# Fitting a Minibinder to a GCN5-Related N-Acetyltransferase

How does a small protein grip a surface where charged side chains lie beside nonpolar ones? Burying a hydrophobic group is usually favorable, but a charged or polar group taken out of water needs a new partner. This site on a bacterial GCN5-related N-acetyltransferase poses that problem, mixing arginine, glutamate and glutamine with alanine, leucine and phenylalanine.

Target sequence: MPVREAEVRDADEICALIEEHARYEGNDTLTLDRAEMTKHLFGPEPKAWVLIAEPPGSNTVAGMAFCSWNFSTWEGRPGIWLDDLYVRPEYRRHGLGNELLAALRSRTDGRVEWDMQEGNERAAAFYAQLGAQPVPGWVRYRWSPGS

Starting binder sequence: LSLEKVARKEELRAQVRAVQAELLARLGVEVENDDPDFSFSWDNYNDLSDAIDARIQTEEERELFRRYLRLLIQFEQVRYQIRQLAAAEAARRQ

In silico complex, binder last:
């Protein structure tokens, strides 16, 4: 199977993938705290979880889906928030992105949700083909950390 | 099923075909489109999109690409709406 659950040995690679993806998105300054990430993924009270993609016949990490559980009170069931989905460019054309999404979809009978940057028509066209739809009528509010 | 949504789907299909022909004529990018629903795998979609982006040199060419993407989004939205109406009709027969 090209997709597996992440283990503690993957923690450094997960951080590298997130930082790599951030650079492709124009954020060259992101530096993650490895110890803090390890605590939240693999500690006694995990707050998130990760699926790892590896090409068949390889131990090389090619990509990931970084997720957390959420809950819909109106559906009365948990769902999944997909925070980051990334496949390294040199491992594209192996179907790994589709494998990650399929594995993710199979982990819940609730909804799977994610954001995209406003105006990203390229991503929106792709998500529409997957059967995903934008969710209208909501505005996100945030108290920034330390506020 | 709604005759209006089926007609809208076919109108959008024709518009997607027209923009595909324009992309080929202006940018030399042959869009693989033997699928009547324009489906792509993740890898094929990224490769095609990257090839188009690399050839855009003018604002007119960029707007053509945006129009292509918007038409694909609208096409998928109508396909989704048709599926939702079909599911609702099936549920009412229960």

All structures and binding effects here are model predictions, not experimental measurements.

The 94-residue binder meets the target with helix 2, the loop before it, and helix 3. Each mutant is made from the running best, initially the starting design, and compared with it.

## The loop and the polar contacts

Problem: What does asparagine in place of Ser39 do in the binder's loop?

Solution: Predicted binding is essentially unchanged, and serine stays. Either residue only grazes the target's Gln129, so the amide appears to add little here.

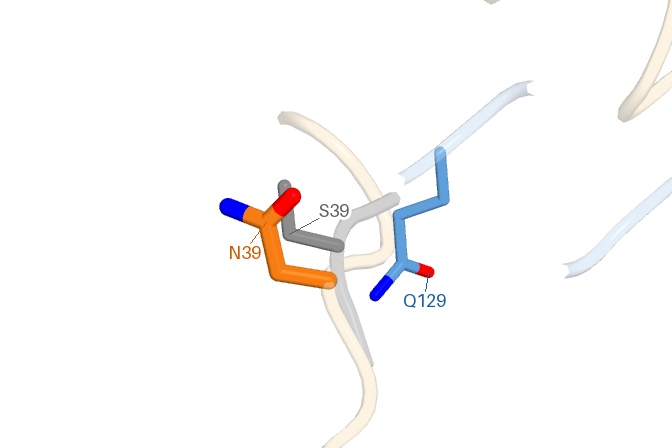
Asparagine in place of Ser39 near target Gln129, with the old side chain gray, the new one orange and the target's residues blue. Each close-up shows one of several predicted models, with close polar atoms joined by dashes; the text goes by what most predictions agree on, which may be fewer bonds.

Problem: How does helix 3 respond to methionine in place of Gln77 and lysine in place of Arg83?

Solution: The mutant is inferior by the score. The original residues merely brush the target's Gln133 and Gly131, respectively, yet the mutant cannot be placed reliably. Such faint contacts do not explain the loss.

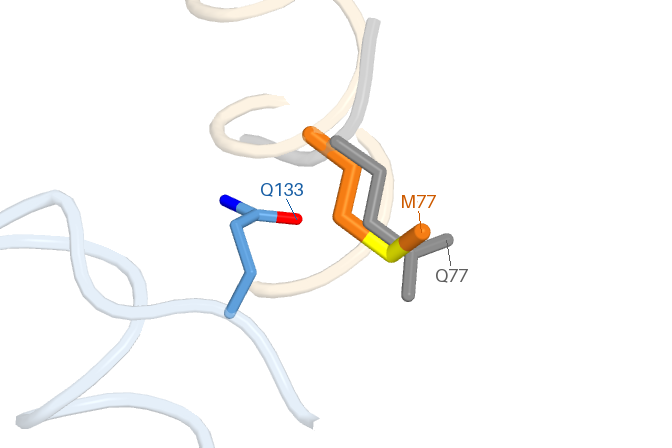
Methionine in place of Gln77, with target Gln133.

Problem: What follows from serine in place of Phe40 in the loop?

Solution: Predicted binding is about unchanged, and Phe40 stays. Serine gives up phenylalanine's packing and backbone hydrogen bond with target Gln129. New contacts, from binder Tyr45 to target Ala125 and binder Ser49 to target Arg122, may compensate.

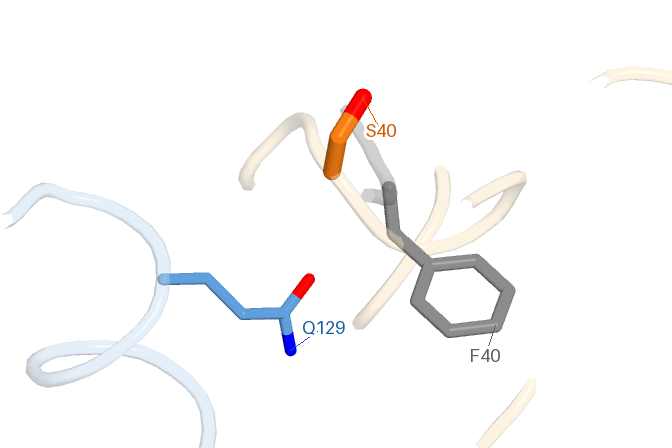
Serine in place of Phe40, with target Gln129.

Problem: What if helix 3 carries aspartate in place of Arg70?

Solution: Predicted affinity decreases. Arginine forms a salt bridge with the target's Glu121, whereas the mutant has no dependable binding mode. Bringing an acid toward an acid probably turns attraction into repulsion.

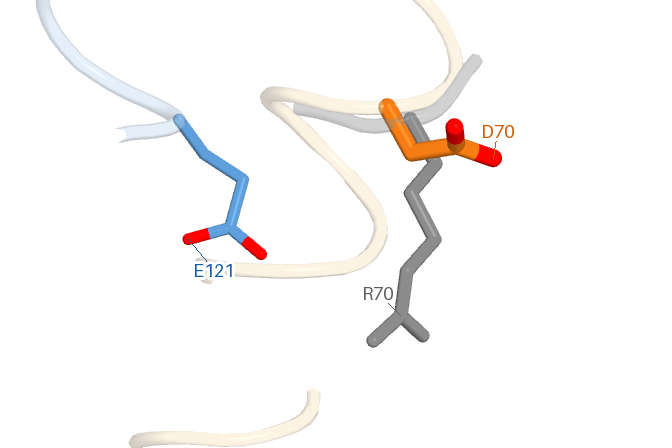
Aspartate in place of Arg70, with target Glu121.

Problem: How does tyrosine in place of Asp43 fare in helix 2?

Solution: Predicted binding is roughly unchanged, so aspartate remains. It hydrogen-bonds to the backbone of the target's Arg93, His94 and Gly95, while tyrosine only skims target Glu99. Fresh packing, including binder Trp42 against target Asn98 and Leu130, may offset the lost bonds.

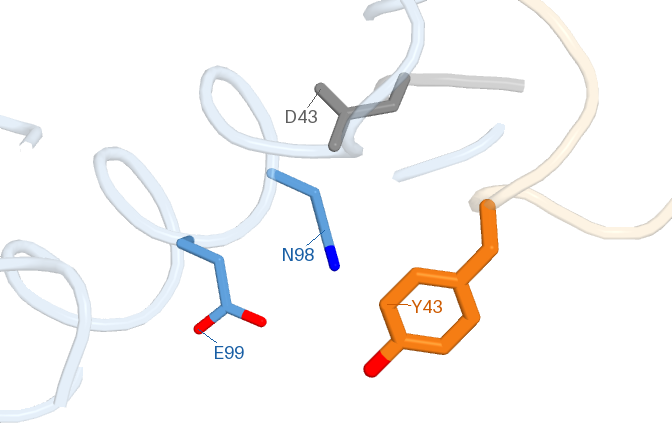
Tyrosine in place of Asp43, with target Asn98 and Glu99 and the old binder overlaid on the new pose.

## Helix 3 and its neighbors

Problem: What comes of tyrosine in place of Asp50 in helix 2, together with arginine in place of Ile73 in helix 3?

Solution: Predicted binding is greatly reduced. Asp50 forms a salt bridge with target Arg122, and Ile73 rests on target Ala124 and Ala125. No trustworthy complex emerges for the mutant. Removing the ion pair or pressing a charge onto nonpolar alanines could each be responsible.

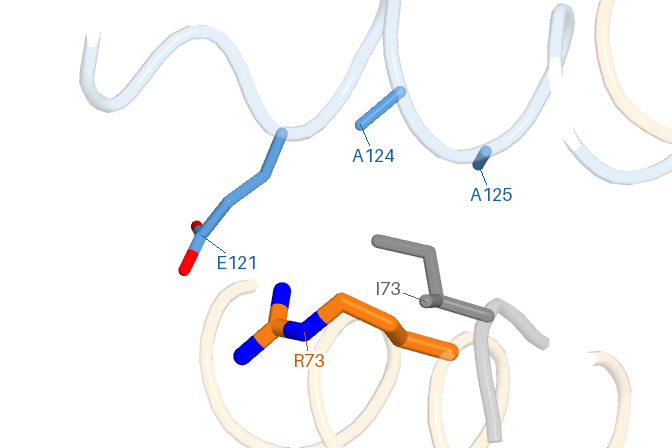
Arginine in place of Ile73, overlaid on the earlier pose, with target Glu121, Ala124 and Ala125.

Problem: What is the effect of tyrosine in place of Phe65 in helix 3?

Solution: Predicted affinity increases greatly, and this mutant becomes the running best. Phenylalanine has no lasting target contact, and tyrosine just reaches target Arg122. Elsewhere, binder Asn46 gains a hydrogen bond to that arginine, binder Asp50 a salt bridge to target Arg92, and binder Trp42 packing against target Val87. The hydroxyl may help organize this polar region, since its own contact hardly explains so large a gain.

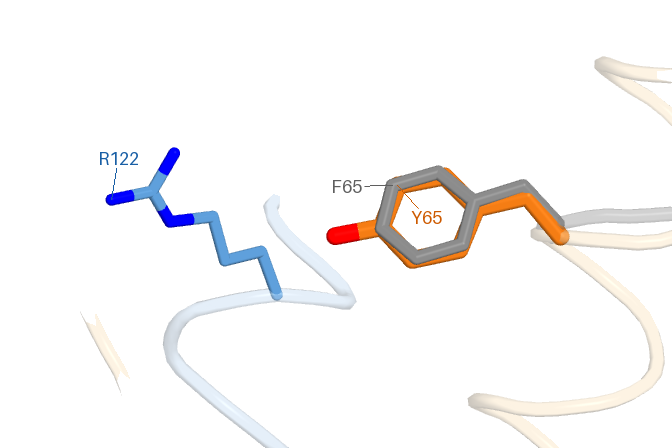
Tyrosine in place of Phe65, with target Arg122.

Problem: What happens with asparagine in place of Ser39 in the loop and tyrosine in place of Glu76 in helix 3?

Solution: Predicted binding is improved, and both mutations are carried forward. Asn39 now packs against target Gln129. Tyr76 keeps glutamate's contacts with target Ala128 and Gln129 and adds a hydrogen bond to that glutamine, whose backbone also bonds to binder Arg79. Asparagine alone made little difference earlier, which hints at tyrosine, although the background has since changed.

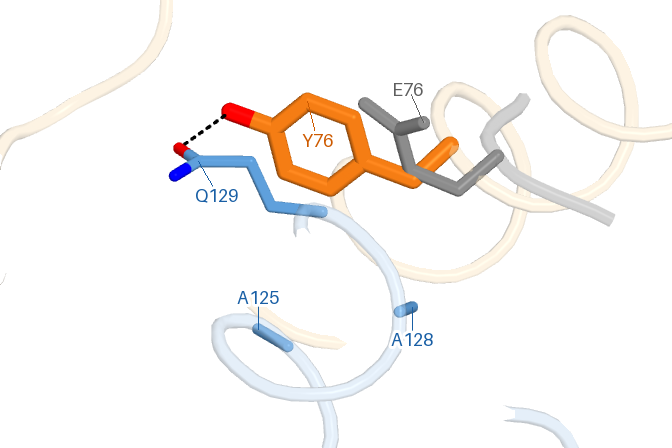
Tyrosine in place of Glu76, with target Ala125, Ala128 and Gln129.

Problem: How about methionine in place of Tyr45 in helix 2 and tyrosine in place of Ile73 in helix 3?

Solution: This pair is inferior by the score. Methionine still lies against target Arg122 and Phe126 but lacks tyrosine's hydrogen bond to the Arg122 backbone. Tyr73 stays on target Ala124 and Ala125, trading Glu121 for Ala128. The missing bond or the bulkier ring may be the cost.

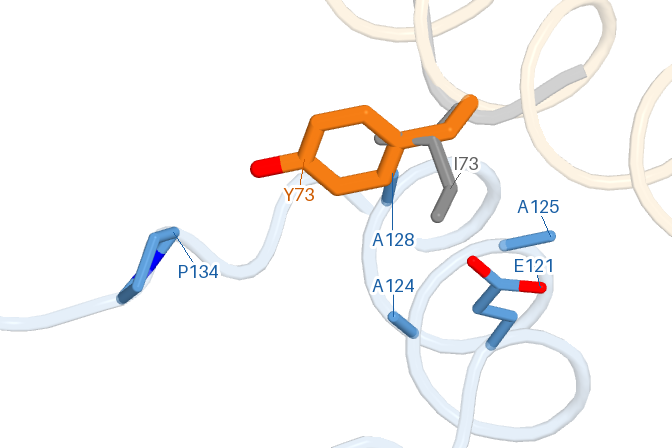
Tyrosine in place of Ile73, with target Glu121, Ala124, Ala125, Ala128 and Pro134.

## The aromatic contacts

Problem: What does valine in place of Trp42 do in helix 2?

Solution: Predicted affinity decreases sharply. Tryptophan nestles among the target's Val87, Arg92, Gly97 and Phe126, with a backbone hydrogen bond to Asn98. With valine the binder shifts, and this position meets target Leu82, Leu85 and Trp114 instead. A small branched side chain probably cannot fill the space that the indole ring occupies.

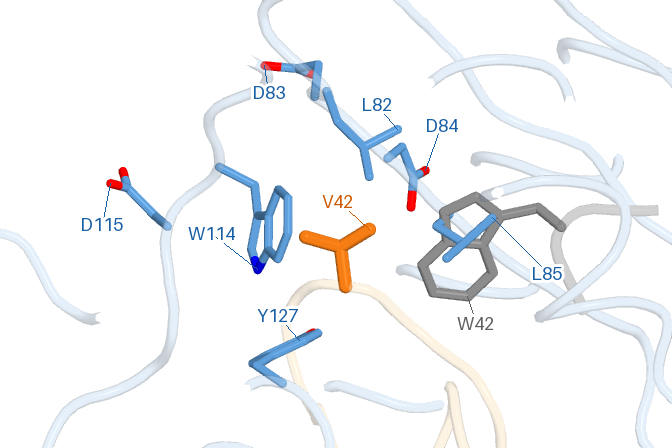
Valine in place of Trp42, with target residues including Leu82, Leu85 and Trp114 and the old binder overlaid on the new pose.

Problem: What if glutamine in place of Tyr45 in helix 2 accompanies phenylalanine in place of Tyr76 in helix 3?

Solution: The mutant is far inferior by the score. Glutamine scarcely reaches target Arg122, losing the backbone bond there and the packing against Phe126. Phe76 still packs but has no hydroxyl to bond with target Gln129. Either loss may contribute.

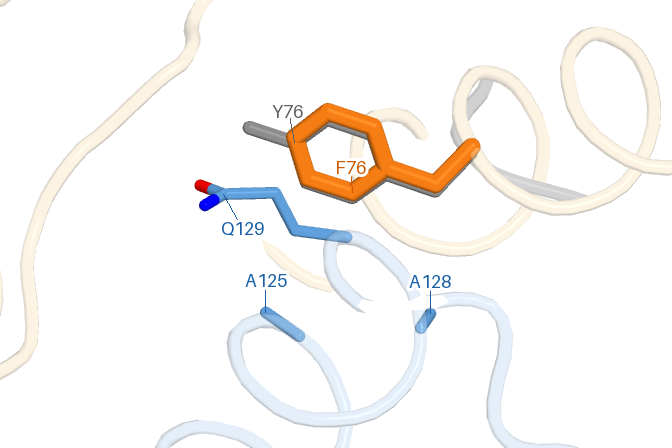
Phenylalanine in place of Tyr76, with target Ala125, Ala128 and Gln129.

Problem: How does serine in place of Tyr76 fare?

Solution: Predicted binding is reduced. Serine still touches target Ala128 and Gln129, but the hydrogen bond to Gln129 disappears, as does the one from binder Phe40's backbone. The hydroxyl apparently needs tyrosine's reach.

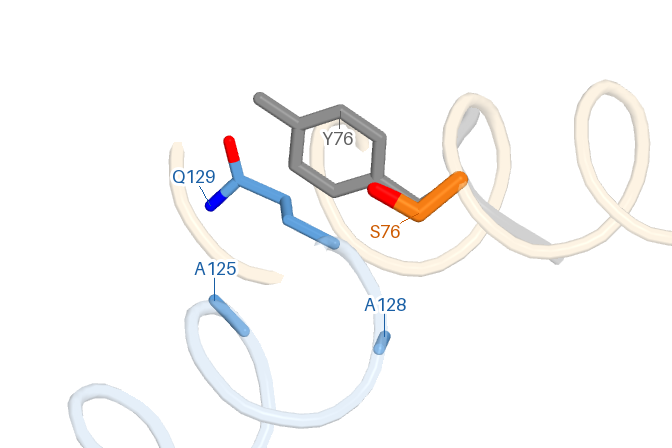
Serine in place of Tyr76, with target Ala125, Ala128 and Gln129.

## The charged patch and the loop

Problem: What results from lysine in place of Arg70 in helix 3?

Solution: Predicted affinity decreases greatly. Arginine both packs and forms a salt bridge with target Glu121, whereas lysine finds no stable partner and the binder moves. Since aspartate is also inferior here, the position seems to need arginine's length and broad guanidinium group, beyond positive charge alone.

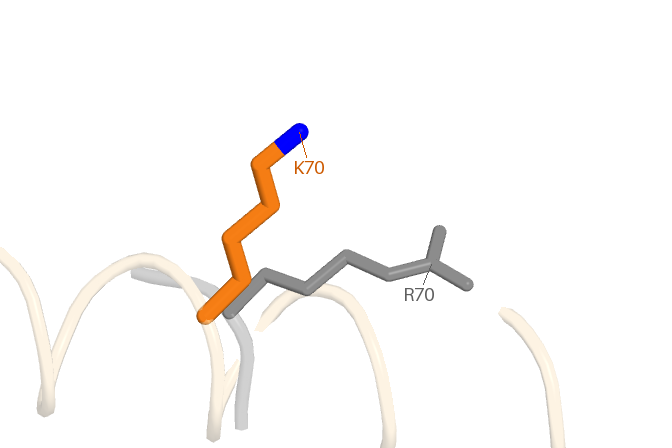
Lysine in place of Arg70, with the old binder overlaid on the new pose.

Problem: What about proline in place of Asp47 in helix 2 and methionine in place of Arg66 in helix 3?

Solution: Predicted binding is severely reduced, with no convincing placement on the target. Asp47 forms a salt bridge with target Arg92, while Arg66 lightly touches target Glu121. Proline removes that bridge and may distort the helix, but methionine's share cannot be separated.

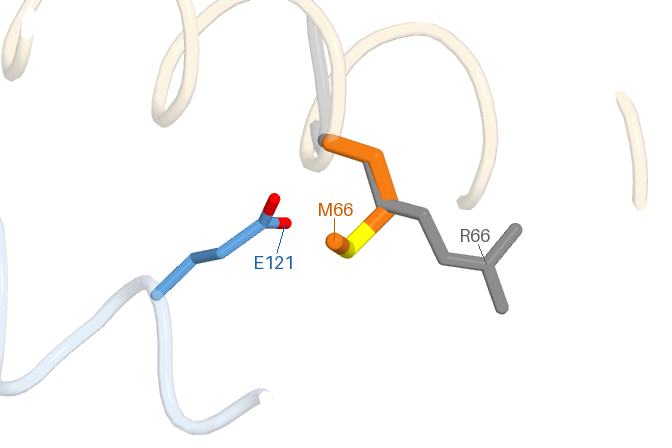
Methionine in place of Arg66, overlaid on the earlier pose, with target Glu121.

Problem: How does the loop respond to leucine in place of Phe38 and threonine in place of Ser41?

Solution: The mutant is superior by the score and becomes the running best. Leucine grazes target Gln129, whereas phenylalanine has no persistent contact. Threonine, like serine, only brushes target Asn98 and Phe126. These contacts leave the gain unexplained.

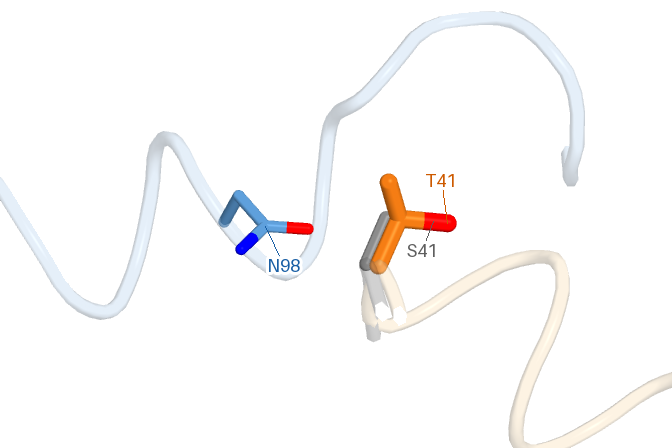
Threonine in place of Ser41, with target Asn98.

Problem: What follows from tyrosine in place of Phe40 in the loop and alanine in place of Asn46 in helix 2?

Solution: Predicted affinity decreases. Position 40 keeps its backbone hydrogen bond to target Gln129. Alanine still lies against target Arg92 but loses asparagine's hydrogen bond to target Arg122, a plausible cause that this pair does not isolate.

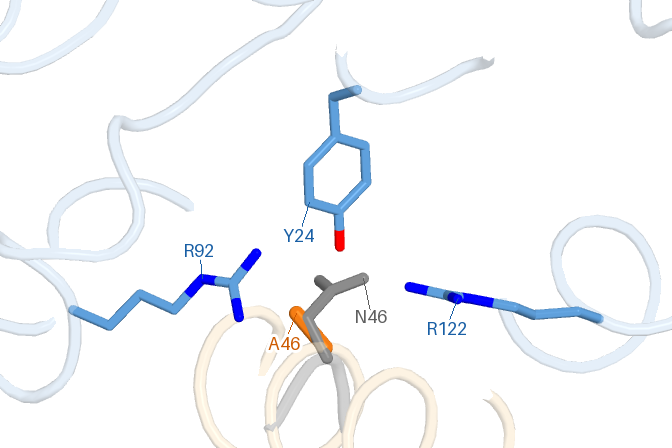
Alanine in place of Asn46, with target Tyr24, Arg92 and Arg122.

## The whole interface

The best design overall carries leucine in place of Phe38, asparagine in place of Ser39, threonine in place of Ser41, and tyrosine in place of both Phe65 and Glu76. Its predicted binding is greatly improved over the start, and its interface is modelled with confidence.

Final binder sequence: LSLEKVARKEELRAQVRAVQAELLARLGVEVENDDPDLNFTWDNYNDLSDAIDARIQTEEERELYRRYLRLLIQFYQVRYQIRQLAAAEAARRQ

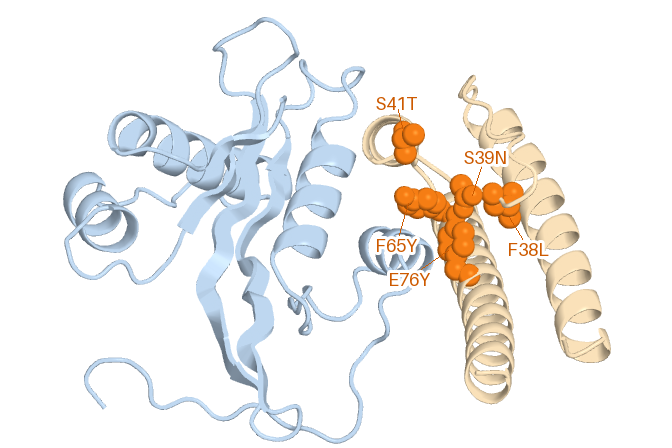
The final complex, with the target pale blue, the binder pale orange and side chains that differ from the start as orange spheres.

What does this target want? On binder helix 2, the predictions favor a large aromatic residue, Trp42, against the target's Leu85, Val87, Gly97 and Phe126. Binder Tyr45 combines ring packing with a hydrogen bond to the target's backbone. The binder's acidic Asp47, Asp50 and Asp53, with polar Asn46, complement the positive patch formed by target Arg92 and Arg122.

On helix 3, the predictions favor Arg70 facing target Glu121, nonpolar Ile73 over the target's alanines, Tyr76 reaching target Gln129, and Tyr65 near target Arg122. In the loop, they prefer Leu38 and Thr41 as a pair, while positions 40 and 43 each tolerate the substitution tried alone.

The predictions argue against shrinking Trp42 or Tyr76 and against replacing Arg70, even with lysine. Less certainly, because the evidence comes from paired mutations, they discourage bulk or charge at 73, proline at 47, and removing the groups on helix 2 that bond to the target's arginines.